Engineer: The target is a response regulator receiver protein from Desulfuromonadia, possibly just one domain of it. Its sequence is MMEMSISTPRSEGTTFAIYLPSVGEKSIAQSTYKETMVTGKQKNGYILVMDDEAFIRDLSIEMLGFLGYRVKTCIDGKEAVDLYKAAKVEGNPFSSVIMDLTIPGGMGGKEAAQLILAFDPAARLIVSSGYSADPAMDDYESHGFCAAVVKPYKVEELAKVL

The starting design is a 75-residue minibinder with the sequence ELRIRIRARSRGGRFTLHLFAKSHNGVRRLTIVVIVRDASESAIREARRMLDRIIEEARRNGINVDVDFIIFRNQ

The two are predicted to dock like this:
């Protein structure tokens, strides 16, 4: 179990406890550490991010916003299609769309991509998934996507595809 | 597979931690994305201290840790 204390403004620190179930023991833990300094020219573009998890939408807004993008989020493929079409018609099109592969109980990224491409064949569509070995991530071009990223997003990986 | 997500902001919003914890096939992994907004020496040091505490606790418990430490320099 892991516990950490996080300070809040003008008050005593707050402790969050993180409990990870032990389903097996590993005597060797491997770690990676990457530090990135973002000091280049500001990016410019309008990104639509479709994901049913608020946590991912919030991370996307923060990360892409700091990279200089304008960001709109939505929760499923139907909303993504509606927002894409509206933005195009209004003359403020998205430069790219990042779509979660699977949306429980709703339209996922594959179907949404087909609908968007039927409307705008030039759309730049990026598929995302929390599972790097998902077969759809290896075959994303057959579904109309131009790139793939694995969640949680890394700033360098997003910069490469956008 | 168990997935837990935690977001924490520092006092004054100078940095944010996003913690993604999961367990899959007996492997426990903690991914930490640290975003430092104003690249001040004090904010960076404070973020590193907090991160080091988390990494040490994770290592003590045999948890794999991946860190993406992002510093935005405004000038």
């Amino acid at each position: 179990m892991m516990e950490m204390s996080i300070s809040t403004p003008r008050s005593e620190g707050t402790t969050f406890a993180i409990y990870l179930p032990s389903v097996g023991e590993k005597s060797i833990a491997q770690s990676t550490y990457k530090e990135t300094m973002v000091t280049g020219k500001q990016k410019n573009g309008y990104i639509l991010v479709m994901d049913d998890e608020a946590f991912i939408r919030d991370l996307s807004i923060e990360m892409l916003g700091f990279l200089g993008y304008r960001v709109k989020t939505c929760i499923d493929g139907k909303e993504a299609v509606d927002l894409y079409k509206a933005a195009k018609v209004e003359g403020n099109p998205f430069s790219s769309v990042i779509m979660d592969l699977t949306i429980p109980g709703g339209m996922g990224g594959k179907e949404a991509a087909q609908l968007i491409l039927a409307f705008d064949p030039a759309a730049r569509l990026i598929v995302s998934s929390g599972y790097s070995a998902d077969p759809a991530m290896d075959d994303y071009e057959s579904h109309g996507f131009c790139a793939a990223v694995v969640k949680p997003y890394k700033v360098e990986e997003l910069a490469k595809v956008l | 597979e168990l997935r837990i997500r935690i977001r924490a902001r520092s006092r004054g919003g100078r940095f944010t931690l996003h913690l993604f914890a999961k367990s899959h096939n007996g492997v426990r992994r903690l991914t930490i994305v640290v975003i430092v907004r104003d690249a001040s020496e004090s904010a960076i040091r404070e973020a590193r201290r907090m991160l080091d505490r988390i990494i040490e606790e994770a290592r003590r418990n045999g948890i794999n840790v991946d860190v993406d430490f992002i510093i935005f320099r405004n000038q």

What is the site like?

Analyst: It includes the target's strand-rich N-terminal stretch, roughly M2 to K41, a helical region from A54 to F66, and residues P152 to E156 near the C-terminus. All structures and binding outcomes here are computational predictions, not measurements. The binder has four strands and one helix, and its starting position on the target is uncertain.

Engineer: Each design is compared with the parent sequence, the best so far. What does A58F+V65R do?

Analyst: Predicted binding is reduced. The replacements add an aromatic ring to the binder's helix and a charge to its fourth strand. Neither version docks reliably, so contacts cannot explain the loss.

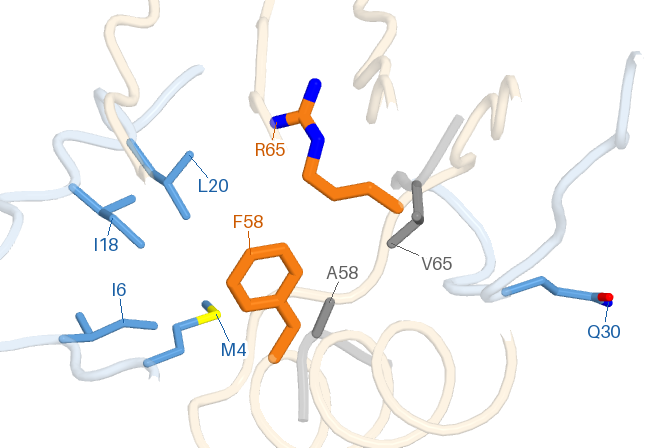
A58F+V65R near target M4, I6, I18, L20 and Q30, with the old binder laid onto the new pose; in close-ups, old side chains are gray, new ones orange and target residues blue. Each close-up shows one of several predicted models, with close polar atoms joined by dashes; some don't hold up in repeat predictions, and the text doesn't count them.

Engineer: And R28K+A58S?

Analyst: This leaves predicted binding essentially unchanged. Lysine preserves the positive charge in the third strand, and serine keeps the helix position small. The binder's placement remains unresolved.

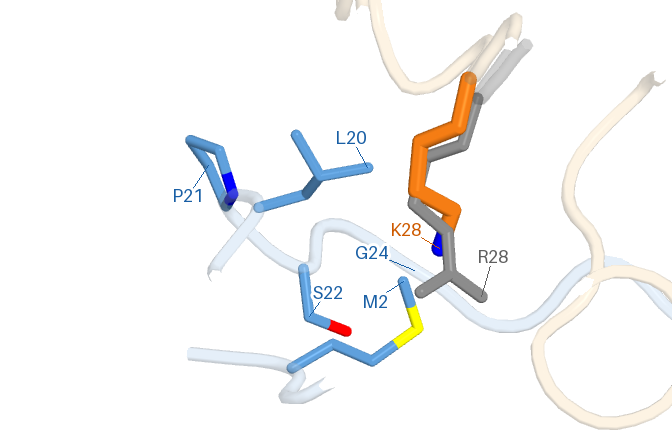
R28K with target M2, L20, P21, S22 and G24.

Engineer: What comes of R14G+R59L?

Analyst: Predicted binding is improved, and this becomes the parent sequence. The binder now has a defined pose, with L59 in its helix resting against target A29, Q30 and S31. Leucine may fit that stretch better than a long, charged arginine. G14, in the second strand, makes no lasting contact, but it could act through the fold, so the credit cannot be assigned.

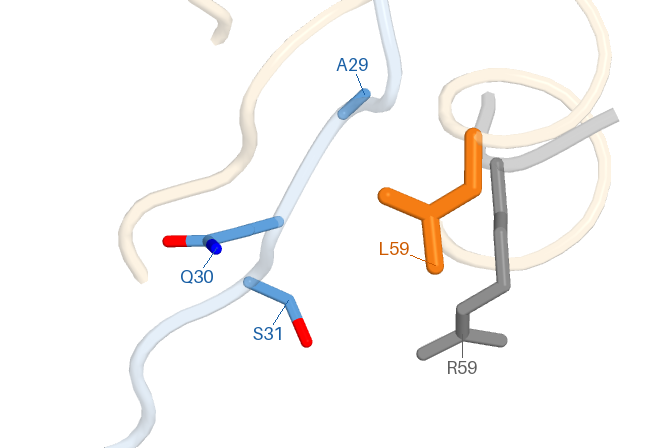
R59L with target A29, Q30 and S31.

Engineer: How does R53K+N74K compare?

Analyst: Predicted binding is about unchanged. Neither original residue holds the target; K53 in the helix only grazes target S7, and K74 in the tail stays free. Elsewhere, binder R7 reaches target F55, while binder R3 loses E53 and F55, and binder I35 loses M63. The parent sequence stays.

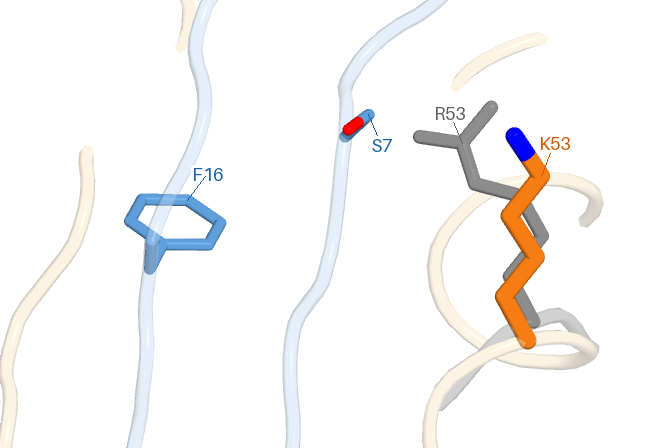
R53K with target S7 and F16.

Engineer: What about F15W+R48P?

Analyst: Predicted binding is sharply reduced, and the pose becomes uncertain. In the parent sequence, binder R48 forms a salt bridge with target E35. Proline removes that charge and tends to disrupt a helix, which could account for the loss. F15, in the second strand, has no stable target contact, though a larger tryptophan might disturb the fold.

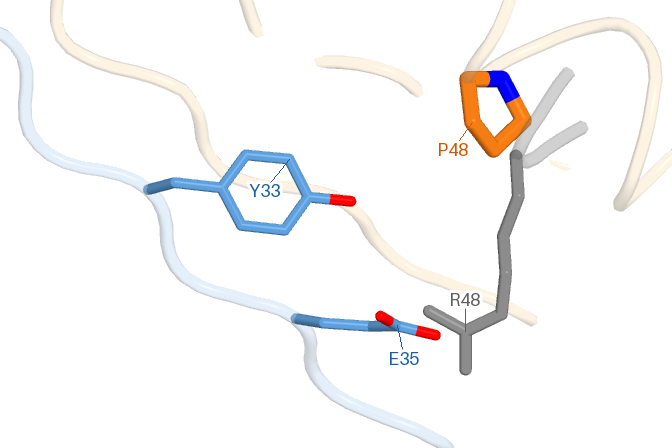
R48P with target Y33 and E35.

Engineer: What happens with V65N+F69Y, both in the fourth strand?

Analyst: There is a large reduction in predicted binding, with no dependable placement left. This strand pairs with the target as in a beta sheet. Binder V65 makes backbone hydrogen bonds to target Q30 and T32 and touches S31; binder F69 bonds likewise to K34 and T36 and lies against Y33 and E35. Asparagine favors strands less than valine, and tyrosine adds a hydroxyl that needs a partner. Either could unsettle the pairing.

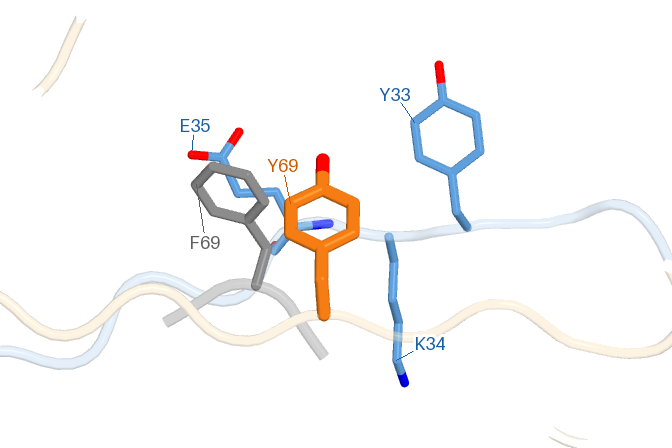
F69Y with target Y33, K34 and E35.

Engineer: And I6R+F72I?

Analyst: These reduce predicted binding and leave the docking unclear. Binder F72, in the fourth strand, sits against target V38, F66 and L67, a nonpolar patch that isoleucine may cover less well. Binder I6 has no consistent target contact, but a charge there could upset the first strand's fit within the binder.

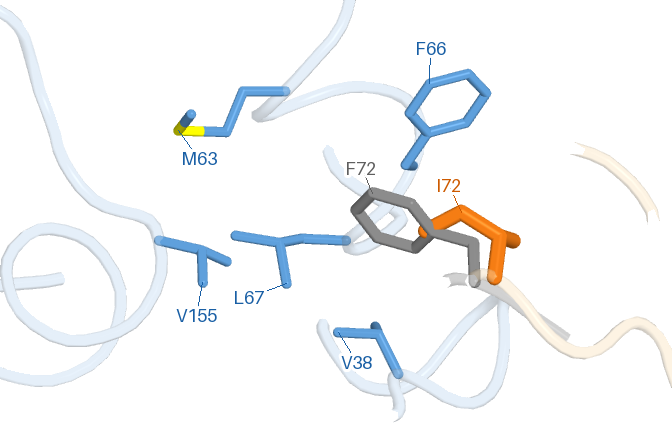
F72I with target V38, M63, F66, L67 and V155.

Engineer: How does R37M+D66L fare?

Analyst: Predicted binding is reduced, and the pose is no longer reliable. In the parent sequence, third-strand R37 forms a salt bridge with target E62 and leans on F66. Fourth-strand D66 hydrogen-bonds to target T32 and pairs with the charge of K154. Nonpolar side chains cannot supply those polar interactions, though this design does not show which replacement matters.

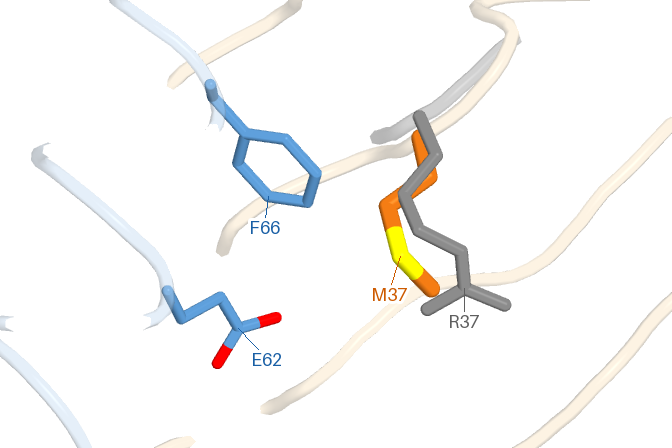
R37M with target E62 and F66.

Engineer: What is the effect of R5K+R11S?

Analyst: Predicted binding comes out more or less unchanged. In the first strand, lysine lies against target F55 as arginine does, consistent with their similar long, charged side chains. The loop replacement gives up only a faint touch on the target's S11, and binder F72 loses target L67. Neither replacement is kept.

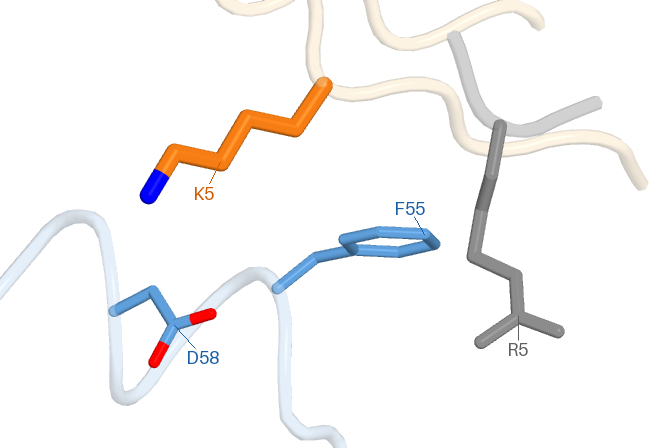
R5K with target F55 and D58, the old binder laid onto the new pose.

Engineer: What does R3Y+F69L give?

Analyst: It improves predicted binding, and both replacements enter the parent sequence. First-strand R3 touches target F55 and forms a salt bridge with E53. Y3 keeps the F55 contact and hydrogen-bonds to D58 instead, so a ring with a polar tip seems to suit these neighbors.

Binder L69 retains the backbone bonds to target K34 and T36 and the contact with E35, but lets go of Y33. Elsewhere, binder L19 gains target I18, while binder R5, T31 and I71 lose contacts. The contribution of each replacement is unknown.

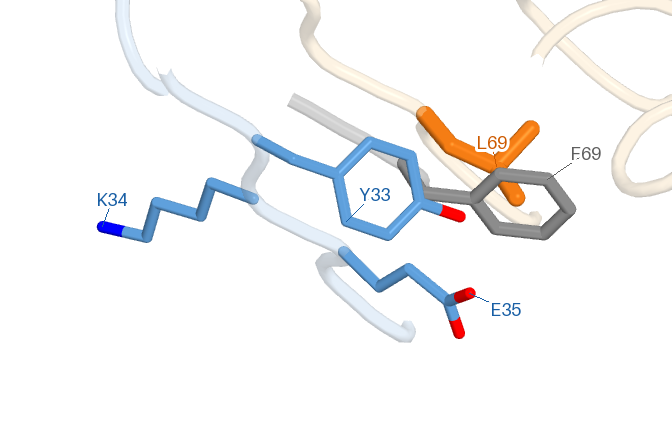
F69L with target Y33, K34 and E35.

Engineer: What about R48Q+M50Q, both in the helix?

Analyst: Predicted binding is greatly reduced. Binder Q48 still reaches target E35, but through a neutral hydrogen bond in place of the salt bridge. Glutamine is comfortable in a helix, so this suggests that the charge matters. However, M50Q also removes a light touch on target T8, and binder H18 and L19 lose target D58 and I18, respectively.

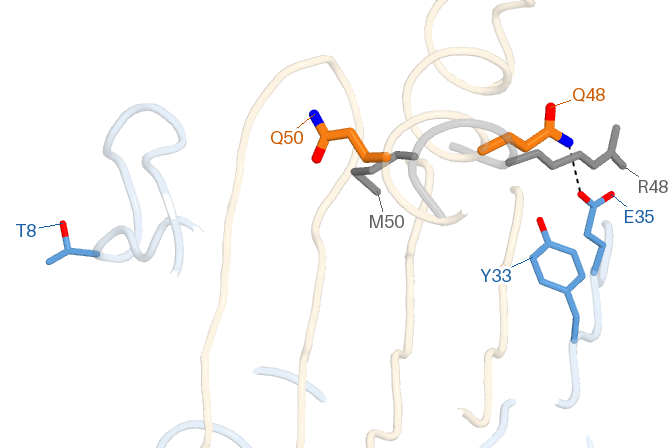
R48Q+M50Q with target T8, Y33 and E35.

Engineer: And I55H+Q75L?

Analyst: A steep reduction in predicted binding follows, and the binder has no settled position. In the parent sequence, helix residue I55 brushes target S31 and Y33, while terminal Q75 rests on G40. Such modest contacts hardly explain the size of the loss. A polar histidine might disturb how the helix sits against the binder's own sheet.

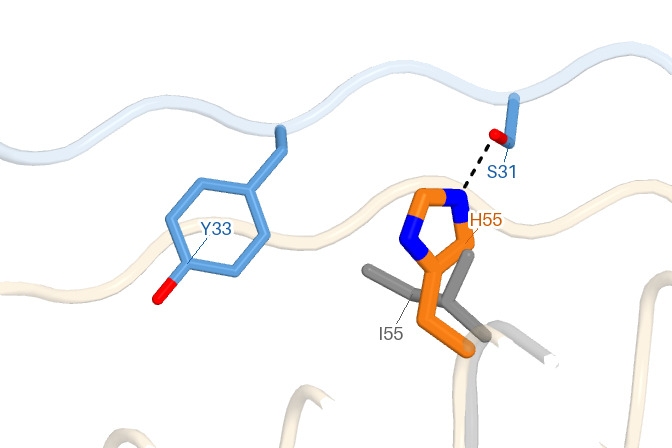
I55H with target S31 and Y33.

Engineer: How does G62A+V67L do?

Analyst: Predicted binding is reduced. In the binder's loop, A62 meets target S27, whereas glycine skims A29. Fourth-strand L67 preserves valine's backbone bonds to target T32 and K34 and its contact with Y33. Binder L69 and I71 even gain contacts, so the interface offers no clear explanation. The loop may need glycine's flexibility, or the strand may prefer valine's branched shape.

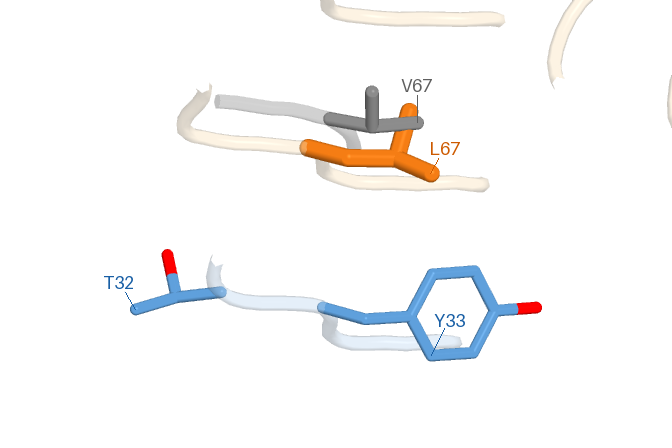
V67L with target T32 and Y33.

Engineer: What results from N64S+F72Y?

Analyst: Predicted binding is reduced, and the pose shifts. In the fourth strand, S64 keeps asparagine's hydrogen bond to the target Q30 backbone but loses A29. Y72 stays against target V38 and F66 but loses L67. Binder E57 and R73 gain contacts while L19 and I63 lose some. Taken with F72I, this hints that phenylalanine's large, wholly nonpolar ring suits the patch, though neither replacement appears alone.

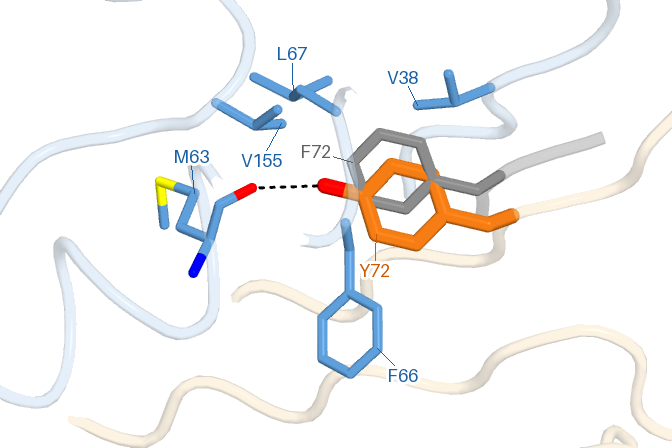
F72Y with target V38, M63, F66, L67 and V155.

Engineer: What about R37E+D68E?

Analyst: With this pair, predicted binding is improved, giving a new parent sequence. Binder R37 by now has no salt bridge with target E62, and E37 preserves its contact with F66. In the fourth strand, D68 forms a salt bridge with target K154; the longer E68 lies along that lysine and hydrogen-bonds to T36.

The pose also moves. Binder R7 pairs with target E62, F15 meets P9 and L17 meets I6, while binder T16 and L19 lose contacts. The gain may come from this overall repositioning.

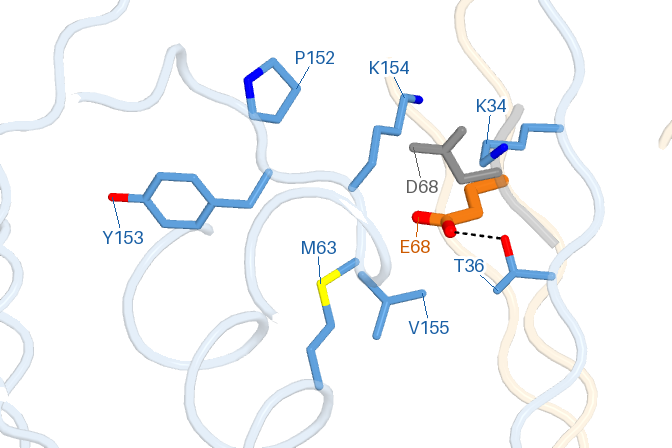
D68E with target K34, T36, M63, P152, Y153, K154 and V155.

Engineer: And G12S+R48N?

Analyst: Here predicted binding is strongly reduced. Binder loop position 12 has no regular target contact either way. N48 hydrogen-bonds to target Y33, giving up the salt bridge with E35. The pose shifts, and binder R7 loses its bridge to target E62, among other exchanges. Proline, glutamine and asparagine at binder position 48 all accompany large losses. That points to the positive charge, although each comes with another replacement.

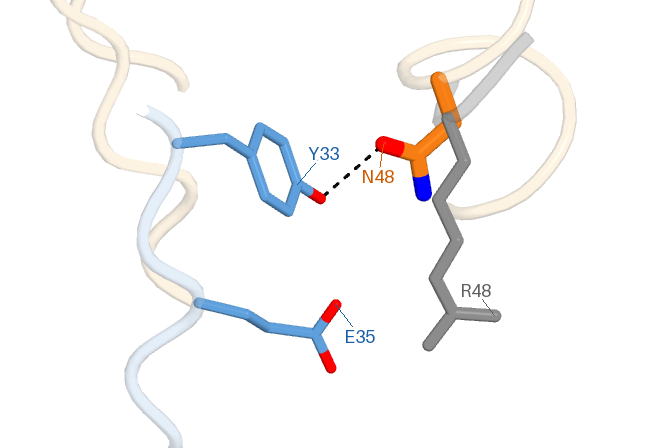
R48N with target Y33 and E35.

Engineer: What does H18F+A21L do in the second strand?

Analyst: Predicted binding is improved, and the parent sequence takes both replacements. Binder H18 lies against target F55, D58 and L59 and hydrogen-bonds to E62. F18 gives up that bond but touches all of those residues, and its nonpolar ring plausibly suits F55 and L59 better. L21 makes a slight new contact with target L20, and binder F20 and K22 now engage target E53, K22 through a salt bridge. Either replacement could contribute.

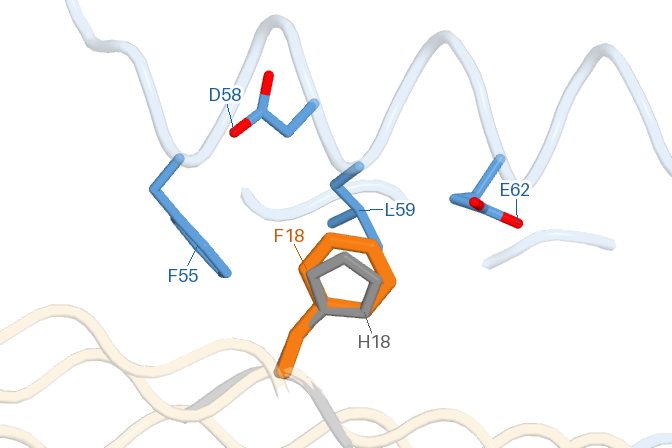
H18F with target F55, D58, L59 and E62.

Engineer: How about F20L+R60M?

Analyst: Predicted binding is effectively unchanged, so the parent sequence stands. Second-strand L20 keeps target F55 but loses E53, and the helix replacement removes a glancing contact with target K26. Binder R73 gains target M37, and binder E1 no longer sits near the like charge of E53. These small changes may offset one another.

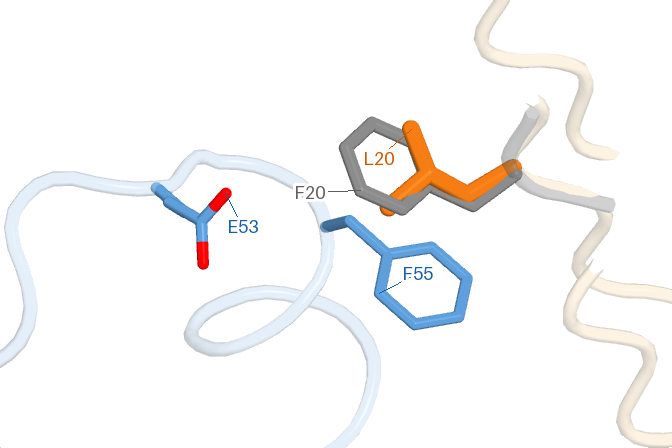
F20L with target E53 and F55.

Engineer: And E1D+L69A?

Analyst: Predicted binding is reduced by a wide margin. At the binder's N-terminus, aspartate remains close to negatively charged target E53, just like glutamate. A69 keeps the backbone bonds and the E35 contact but loses target Y33, which L69 touches in the current parent sequence. Binder I6, A8 and F15 also lose contacts, while I35 and I63 gain some. Since F69L accompanies an improvement even without Y33, alanine may simply leave too little bulk to support the interface.

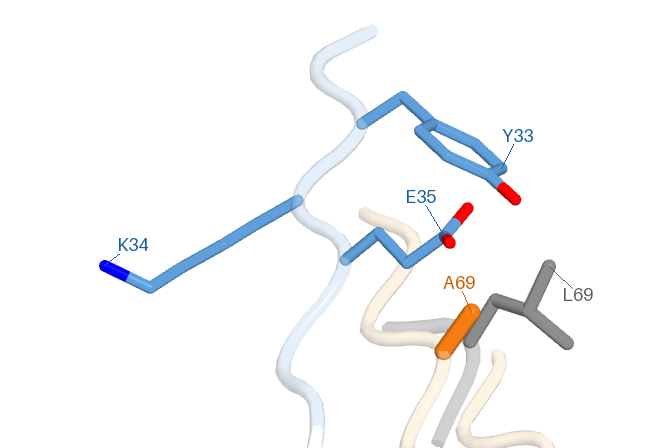
L69A with target Y33, K34 and E35.

Engineer: Which design is best overall?

Analyst: The one carrying R3Y+R14G+H18F+A21L+R37E+R59L+D68E+F69L. Its predicted binding is greatly improved over the start, and its interface is modelled with confidence. Its sequence is ELYIRIRARSRGGGFTLFLFLKSHNGVRRLTIVVIVEDASESAIREARRMLDRIIEEALRNGINVDVELIIFRNQ

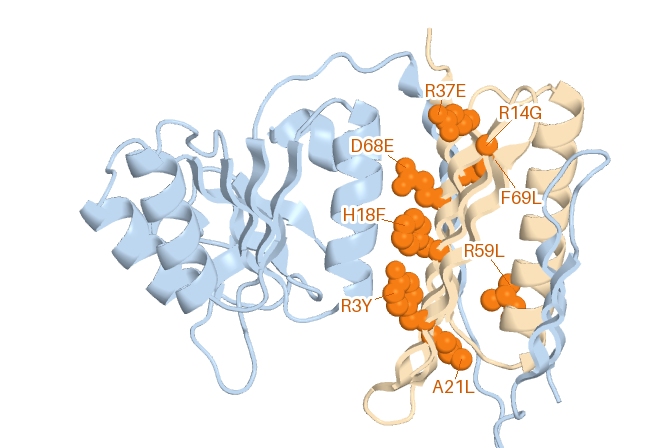
The whole final complex, with the target pale blue, the binder pale orange and side chains that differ from the start as orange spheres.

Engineer: So what does this target want from a binder?

Analyst: The predictions favor a strand that pairs with the target backbone from Q30 to G40, using binder V65, V67, L69, I71 and R73. They favor valine at 65 and 67, a sizeable nonpolar side chain at 69, and phenylalanine at 72 against target V38 and F66. Acidic residues at binder 66 and 68 suit the area around target K154 and the strand's threonines.

Against the target helix bearing F55, D58 and L59, the favored designs have aromatic Y3 and F18. Positive charges meet the nearby acids, with binder R5 at target D58, R7 at E62 and K22 at E53. The binder's helix supplies L59 against target A29 to S31, I55 against Y33, and above all R48 opposite E35.

The predictions argue against removing that arginine's charge, putting polar residues at binder 55 or 65, shrinking 69 to alanine, or adding a hydroxyl to the ring at 69 or 72. Because the replacements come in pairs, each single-position preference remains an inference.